The target is the large ribosomal subunit protein uL24 from the Asgard group.

Target sequence: MTKRPSSKSPRKQRRRIYKDPVHAHKNMLRCRLDEDLREEYGVRSMVVRKGDLVRIVRGQFRDTEAKVTRVDYSRIRVYVDAATTTKADGKEAPVPLHPSNLMIVKLELDDDRKRILERRMAEPLEVE

Starting binder sequence: PEETKEEREYREMAEDEQPEFEERLEENGIEPSEELYEKFREYMISRPELDVLEIIMEIIAEQ

Backbone model:
Amino acid sequence: MTKRPSSKSPRKQRRRIYKDPVHAHKNMLRCRLDEDLREEYGVRSMVVRKGDLVRIVRGQFRDTEAKVTRVDYSRIRVYVDAATTTKADGKEAPVPLHPSNLMIVKLELDDDRKRILERRMAEPLEVE
Amino acid sequence: PEETKEEREYREMAEDEQPEFEERLEENGIEPSEELYEKFREYMISRPELDVLEIIMEIIAEQ
């Protein structure tokens, strides 16, 4: 939803401005965490990043695990190494995936992610 | 009525994607309703071969 024609409603147009596409696109790149990760870190979802291992849970590649190779924030597309199609000339091309159809099964940890997770793990969590 | 693990995950995905569904409904001039939310959840479980956006657009096309 990058550049859209003006709608009839000025209030809807202002709300879209407040929801800057860059910020909204990052939230739209959230993928659900696998049950094991949810239990480990106490969070249900995280913005997907290059290097994450994801399972494709819907669509033509359903039940495939693959490593995220690229994230397109402007088009809300995730590319993974196992999701490809064969062109007529025999070459493989990556198939873009939407994060709503993915589940993170292993997080790529860097310093920023470790800090985010450590803050969430340091907060009191109700374990029942 | 035993919900499988896969069915639970798809229902939870539908709940998480409900704001996107609502936004797409508004973009197409369709007023959200509980009936449409139930259909969205139902299709998410029954149509695993379709991506989330495909489900949303199919529901919109049926309106």

All structures and outcomes here are computed predictions rather than measurements, and real binding may differ.

The first mutant changes binder Val52 to Ser. Relative to the starting design, this is predicted to disfavor complex formation. Val52, in helix 3, rests against target Ser100 and hydrogen bonds through its backbone to target Asn101. With serine, the model cannot place the binder reliably, which suggests that the nonpolar side chain helps seat this region. The starting design remains the incumbent, the best so far.

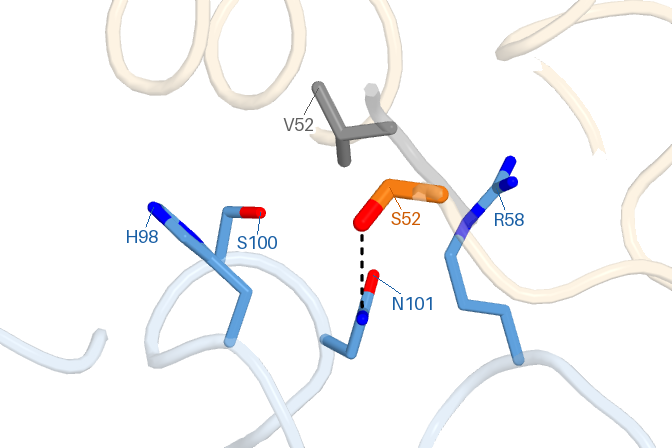
Binder Val52 to Ser near target Ser100 and Asn101, with the old side chain gray, the new one orange and target residues blue. Dashes in these pictures mark polar contacts in a single prediction; a bond that most other predictions lack is treated as absent in the text.

Next, binder Glu9 to Leu has an estimated affinity far higher than the incumbent's. In helix 1, Glu9 forms salt bridges with target Arg32 and Arg38 and touches Met103, but lies near the like charge of target Glu35. Leucine nestles against target Arg32, Val57 and Met103, although binder Tyr10 loses its packing against that valine. Nonpolar contact and relief of repulsion probably outweigh the lost salt bridges. Leu9 is carried forward.

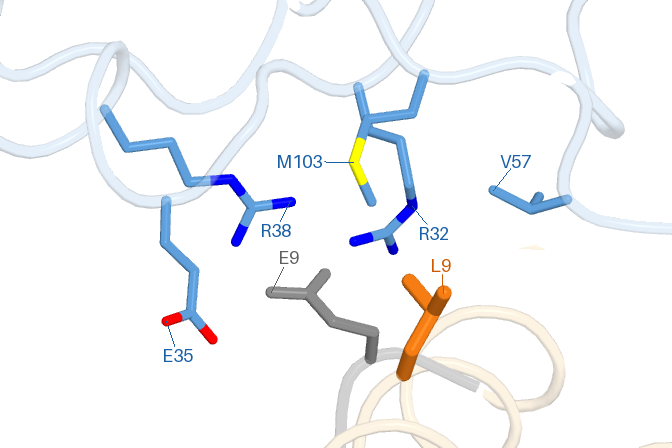
Binder Glu9 to Leu among target Arg32, Glu35, Arg38, Val57 and Met103.

For binder Asp51 to Glu, the predicted effect on binding is favorable. This loop residue lies against target Asn101 before and after. Glutamate keeps the charge and adds a methylene of reach, but the contacts do not explain the gain. Glu51 joins Leu9 in the incumbent.

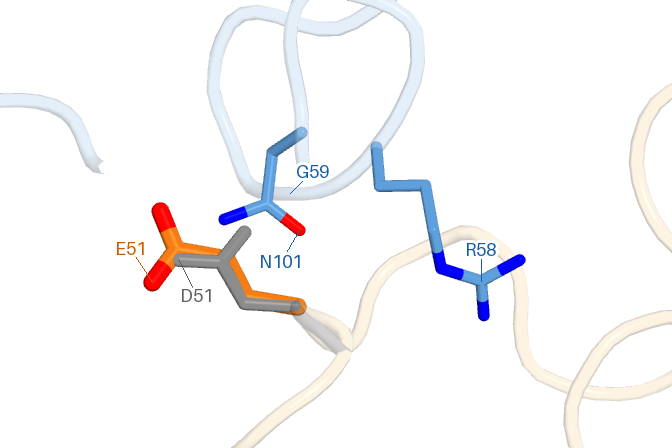
Binder Asp51 to Glu near target Arg58, Gly59 and Asn101, with the old binder laid onto the new pose.

With binder Glu17 to Asn, computed binding is about level with the incumbent's. Either side chain only grazes target Ser100 from helix 1, so the charge here seems dispensable. Binder Leu9 loses contact with target Met103, without evident net cost. The substitution is not kept.

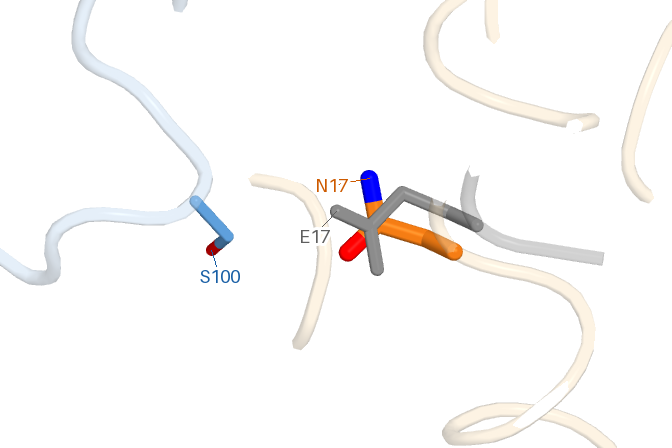
Binder Glu17 to Asn beside target Ser100.

Changing binder Leu9 to Ile is predicted to hurt binding. Isoleucine keeps contact with target Met103 but loses Arg32 and Val57. The binder shifts, its Arg8 and Glu12 gaining salt bridges to target Glu35 and Arg38, respectively, and its Tyr10 meeting target Val57. These side chains are isomers, so shape is the likely issue: branching next to the backbone may fit this patch poorly. Leu9 stays.

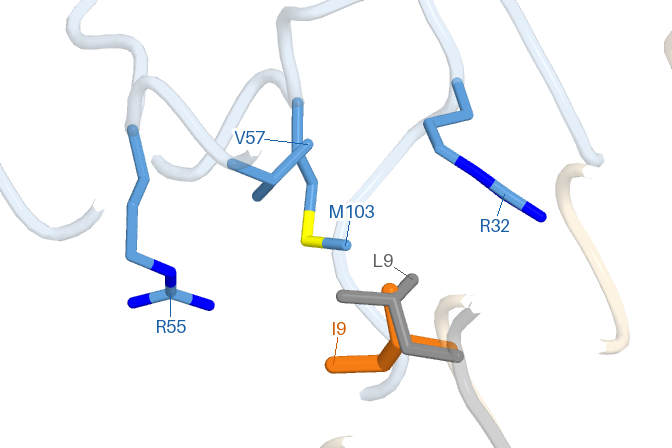
Binder Leu9 to Ile near target Arg32, Arg55, Val57 and Met103.

Given binder Glu12 to Trp, the model expects greatly diminished binding. The incumbent's Glu12, in helix 1, only brushes target Arg32 and Arg38. Tryptophan presses against both, while binder Leu9 loses its contact with target Arg32. The ring may disturb the leucine's packing, and it removes a negative charge beside the arginines. Glu12 is retained.

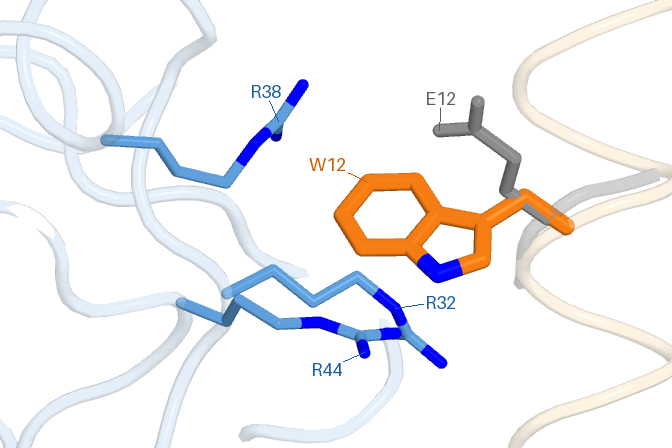
Binder Glu12 to Trp near target Arg32, Arg38 and Arg44.

A combined mutant changes binder Leu9 to Glu, Glu23 to Trp and Glu51 to Tyr. Relative to the incumbent, it seems to disfavor complex formation in the model. Glu9 keeps target Met103 and pairs with Arg55, but gives up packing against Arg32 and Val57 and approaches the target's acidic Asp34. Binder Tyr51 spreads beyond target Asn101 onto Arg58, Gly59 and Leu97, while binder position 23 has no lasting contact either way. Losing leucine plausibly contributes, though the effects are not separated here. None is kept.

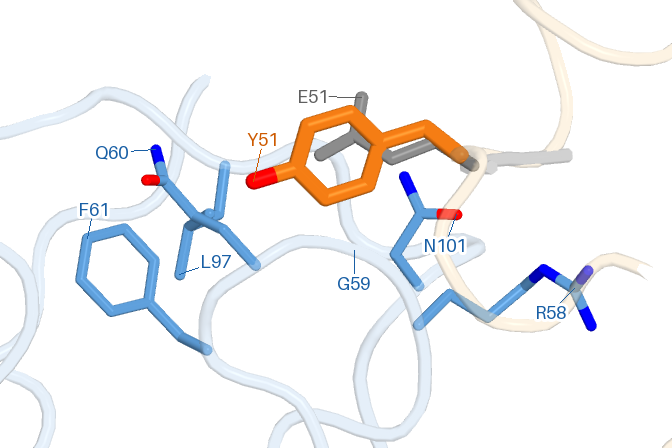
Binder Glu51 to Tyr near target Arg58, Gly59, Leu97 and Asn101.

The mutant with binder Gln18 to Asp, Tyr37 to Glu and Met44 to Gln has an estimated affinity far below the incumbent's. Of the original residues, only Met44 in helix 2 steadily engages the target, through packing and a backbone hydrogen bond to target Arg58. No dependable arrangement of the mutant complex emerges. Lost methionine packing or a disturbed binder fold could be responsible, and the incumbent stands.

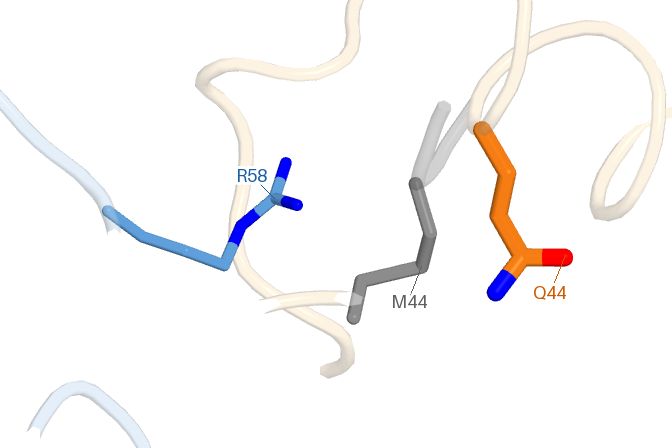
Binder Met44 to Gln beside target Arg58, with the mutant laid onto the earlier design's pose.

For binder Asp16 to Glu, Glu17 to Val and Tyr37 to Gln together, the predicted effect on binding is unfavorable. Glu16 preserves salt bridges to target Arg32 and Arg44 and adds Arg38. Binder position 17 loses its faint touch on target Ser100, and position 37 still has no steady partner. An added salt bridge thus guarantees nothing, and the contacts leave the loss unexplained. The incumbent is unchanged.

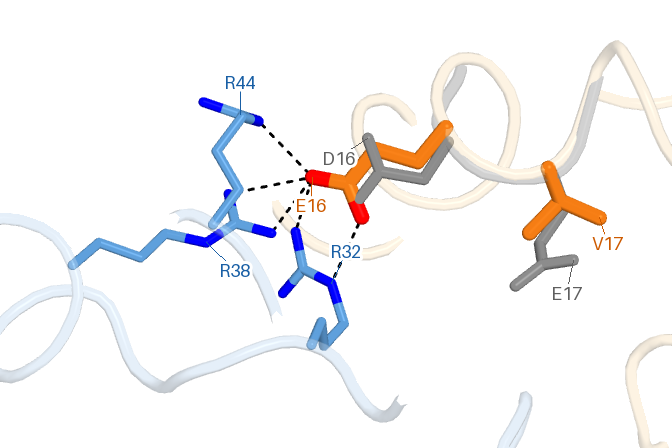
Binder Asp16 to Glu and Glu17 to Val with target Arg32, Arg38 and Arg44, the old binder laid onto the new pose.

When binder Glu17 to Asn, Phe21 to Leu and Ile55 to Val are combined, the result is a computed binding gain over the incumbent. Before and after, position 17 grazes target Ser100, position 55 in helix 3 grazes target Arg58, and position 21 in helix 1 makes no persistent contact. Elsewhere, binder Tyr10 regains its packing against target Val57. Smaller side chains may let the helices settle differently, but no single substitution can be credited; Asn17 alone appears neutral. All three are carried forward.

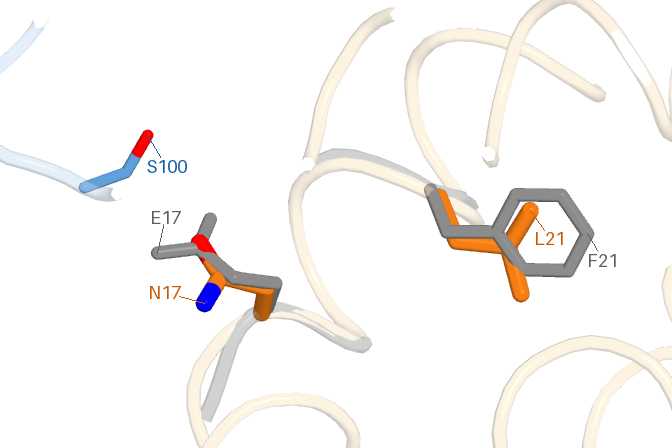
Binder Glu17 to Asn and Phe21 to Leu, shown with target Ser100.

Changing binder Glu23 to Gln is predicted to be neutral for binding. Neither residue at this helix 1 position holds a contact with the target, which probably explains why the charge matters little. Glu23 stays.

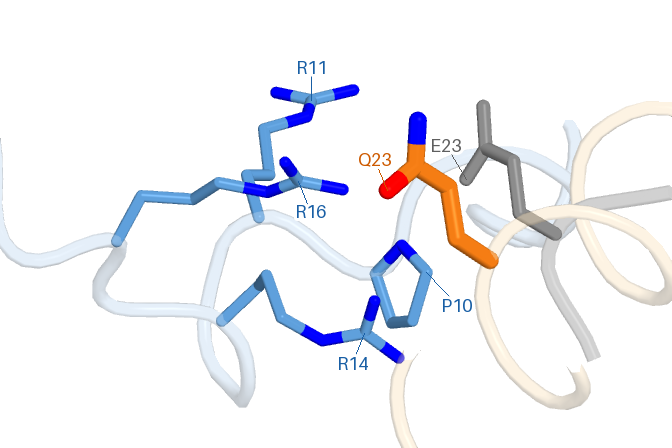
Binder Glu23 to Gln, shown with target Pro10, Arg11, Arg14 and Arg16.

Given binder Tyr43 to Asp, Arg47 to Trp and Leu50 to Trp, the model expects diminished binding. Position 43 in helix 2 still skims target Arg58, and loop positions 47 and 50 keep their backbone hydrogen bonds to it. The binder nevertheless shifts, perhaps to accommodate the bulky rings, although the cause is not isolated. The mutant is set aside.

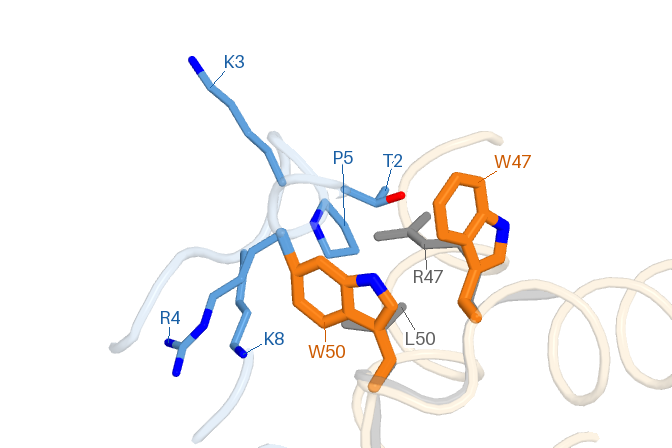
Binder Leu50 to Trp and Arg47 to Trp with target Thr2, Lys3, Arg4, Pro5 and Lys8, the old binder laid onto the new pose.

Another mutant changes binder Leu9 to Gly, Tyr10 to Leu and Glu49 to Gln. Relative to the incumbent, it is predicted to strongly disfavor complex formation. Position 9 lets go of target Arg32, Val57 and Met103. Position 10 loses its hydrogen bond to the backbone of target Val57 and its packing against Val57 and Arg58. Loop position 49 remains peripheral. Stripping helix 1 of these contacts probably outweighs a new salt bridge between binder Glu12 and target Arg38. Nothing is carried forward.

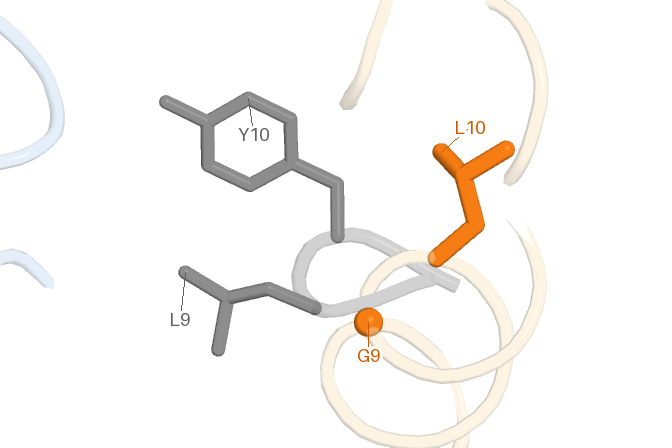
Binder Tyr10 to Leu and Leu9 to Gly, with the old binder laid onto the new pose and no target residue close enough to draw.

For binder Glu51 to Leu, estimated affinity is close to the incumbent's. Leucine maintains contact with target Asn101 and adds Arg58. A negative charge therefore seems unnecessary here, perhaps because extra packing compensates for its loss. Glu51 is retained.

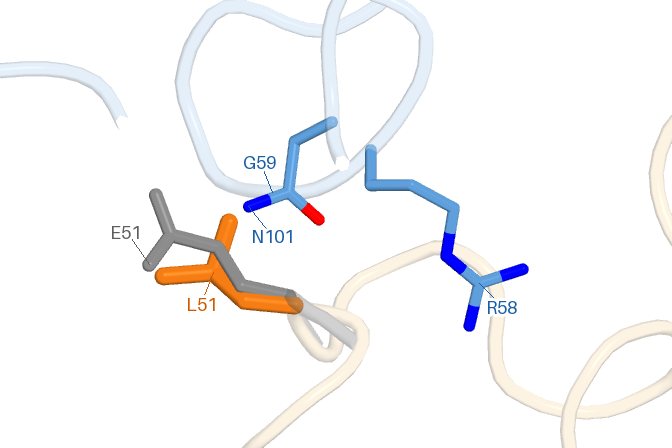
Binder Glu51 to Leu near target Arg58, Gly59 and Asn101.

Binder Arg47 to Glu, Glu49 to Ile and Glu51 to Arg together have a very unfavorable predicted effect on binding. In the incumbent's loop, the Arg47 backbone bonds to target Arg58, Glu49 brushes target Gly59, Gln60 and Arg62, and Glu51 meets target Asn101. The mutant cannot be positioned with confidence. Repulsion between binder Arg51 and target Arg58 is one possible cause. The incumbent stands.

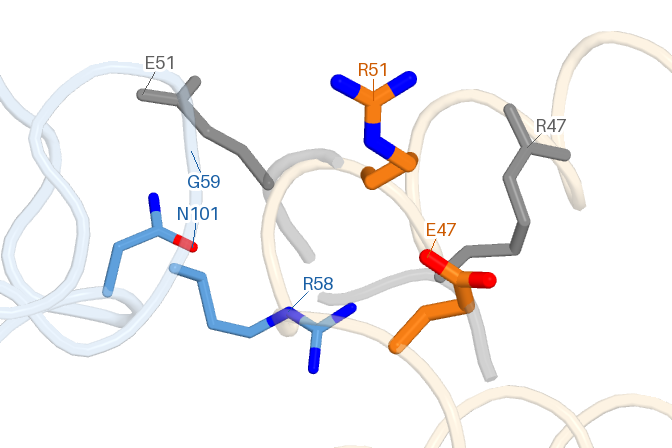
Binder Glu51 to Arg and Arg47 to Glu near target Arg58, Gly59 and Asn101, with the mutant laid onto the earlier design's pose.

With binder Leu9 to Phe, the result is a computed loss of binding relative to the incumbent. The ring reaches the same target residues, Arg32, Val57 and Met103. However, binder Tyr10 loses its packing against target Val57, and binder Glu12 its salt bridge with target Arg32. The larger side chain apparently fits at its neighbors' expense, and Leu9 stays.

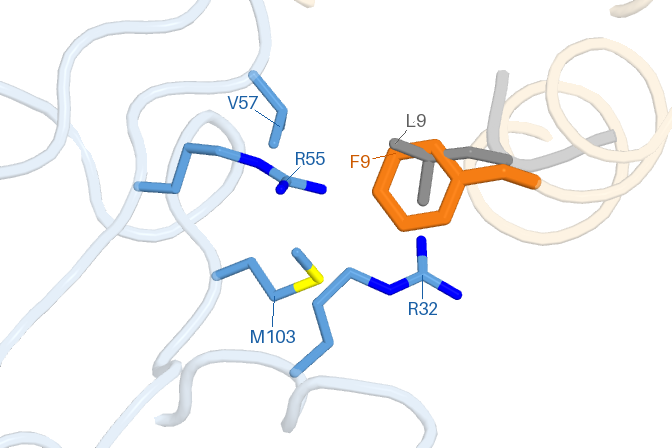
Binder Leu9 to Phe near target Arg32, Arg55, Val57 and Met103.

Changing binder Met13 to Ser is predicted to hurt binding severely. Methionine stretches from helix 1 across target Arg32, Val57 and Arg58, whereas serine scarcely reaches target Arg32 and Ser100. The short, polar side chain probably leaves a gap that a new salt bridge from binder Glu12 to target Arg38 cannot offset. Met13 is retained.

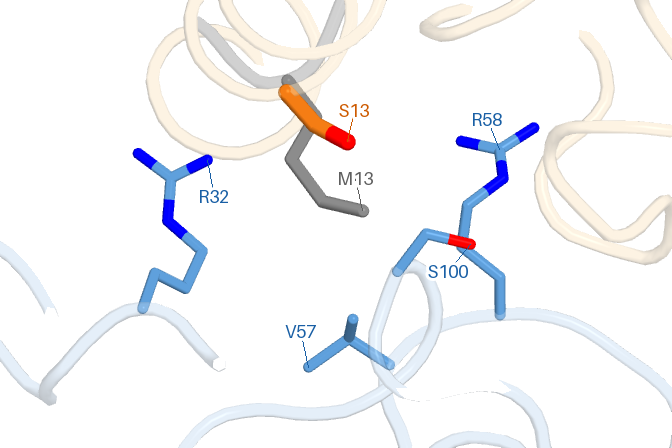
Binder Met13 to Ser near target Arg32, Val57, Arg58 and Ser100.

The best design overall carries Glu9 to Leu, Glu17 to Asn, Phe21 to Leu, Asp51 to Glu and Ile55 to Val. Its interface is confidently modelled, and its predicted binding is far better than the starting design's.

Final binder sequence: PEETKEERLYREMAEDNQPELEERLEENGIEPSEELYEKFREYMISRPELEVLEVIMEIIAEQ

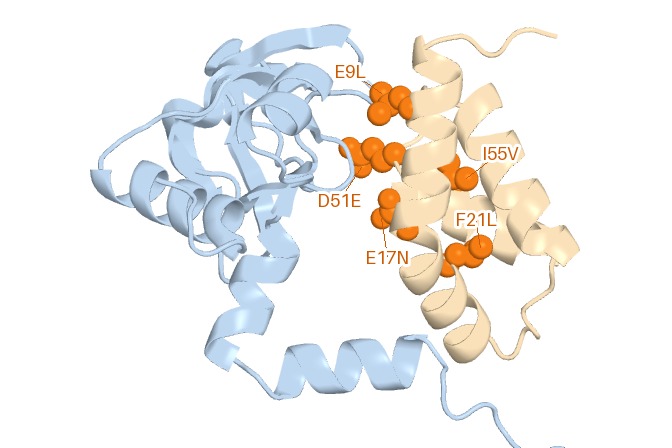
The whole final complex, with the target pale blue, the binder pale orange and side chains that differ from the start as orange spheres.

The predictions favor a binder that covers target Val57, Met103, Arg32 and Arg58 with well-fitted, largely nonpolar side chains. On the binder, that means leucine at position 9 and a long, flexible methionine at 13, with Tyr10 adding packing and a hydrogen bond. Around them, binder Glu12 and Asp16 pair with target Arg32, and binder Arg8 with target Glu35.

Further along the binder, the backbones of Met44, Arg47 and Leu50 hold target Arg58, that of Pro48 bonds to target Gly59, and nonpolar Val52 sits by target Ser100 and Asn101. At binder position 51, glutamate is favored over aspartate, and leucine does about as well as glutamate. The predictions argue against glutamate, isoleucine or phenylalanine at binder position 9, tryptophan at 12, serine at 13 or 52, and trading central packing for extra salt bridges.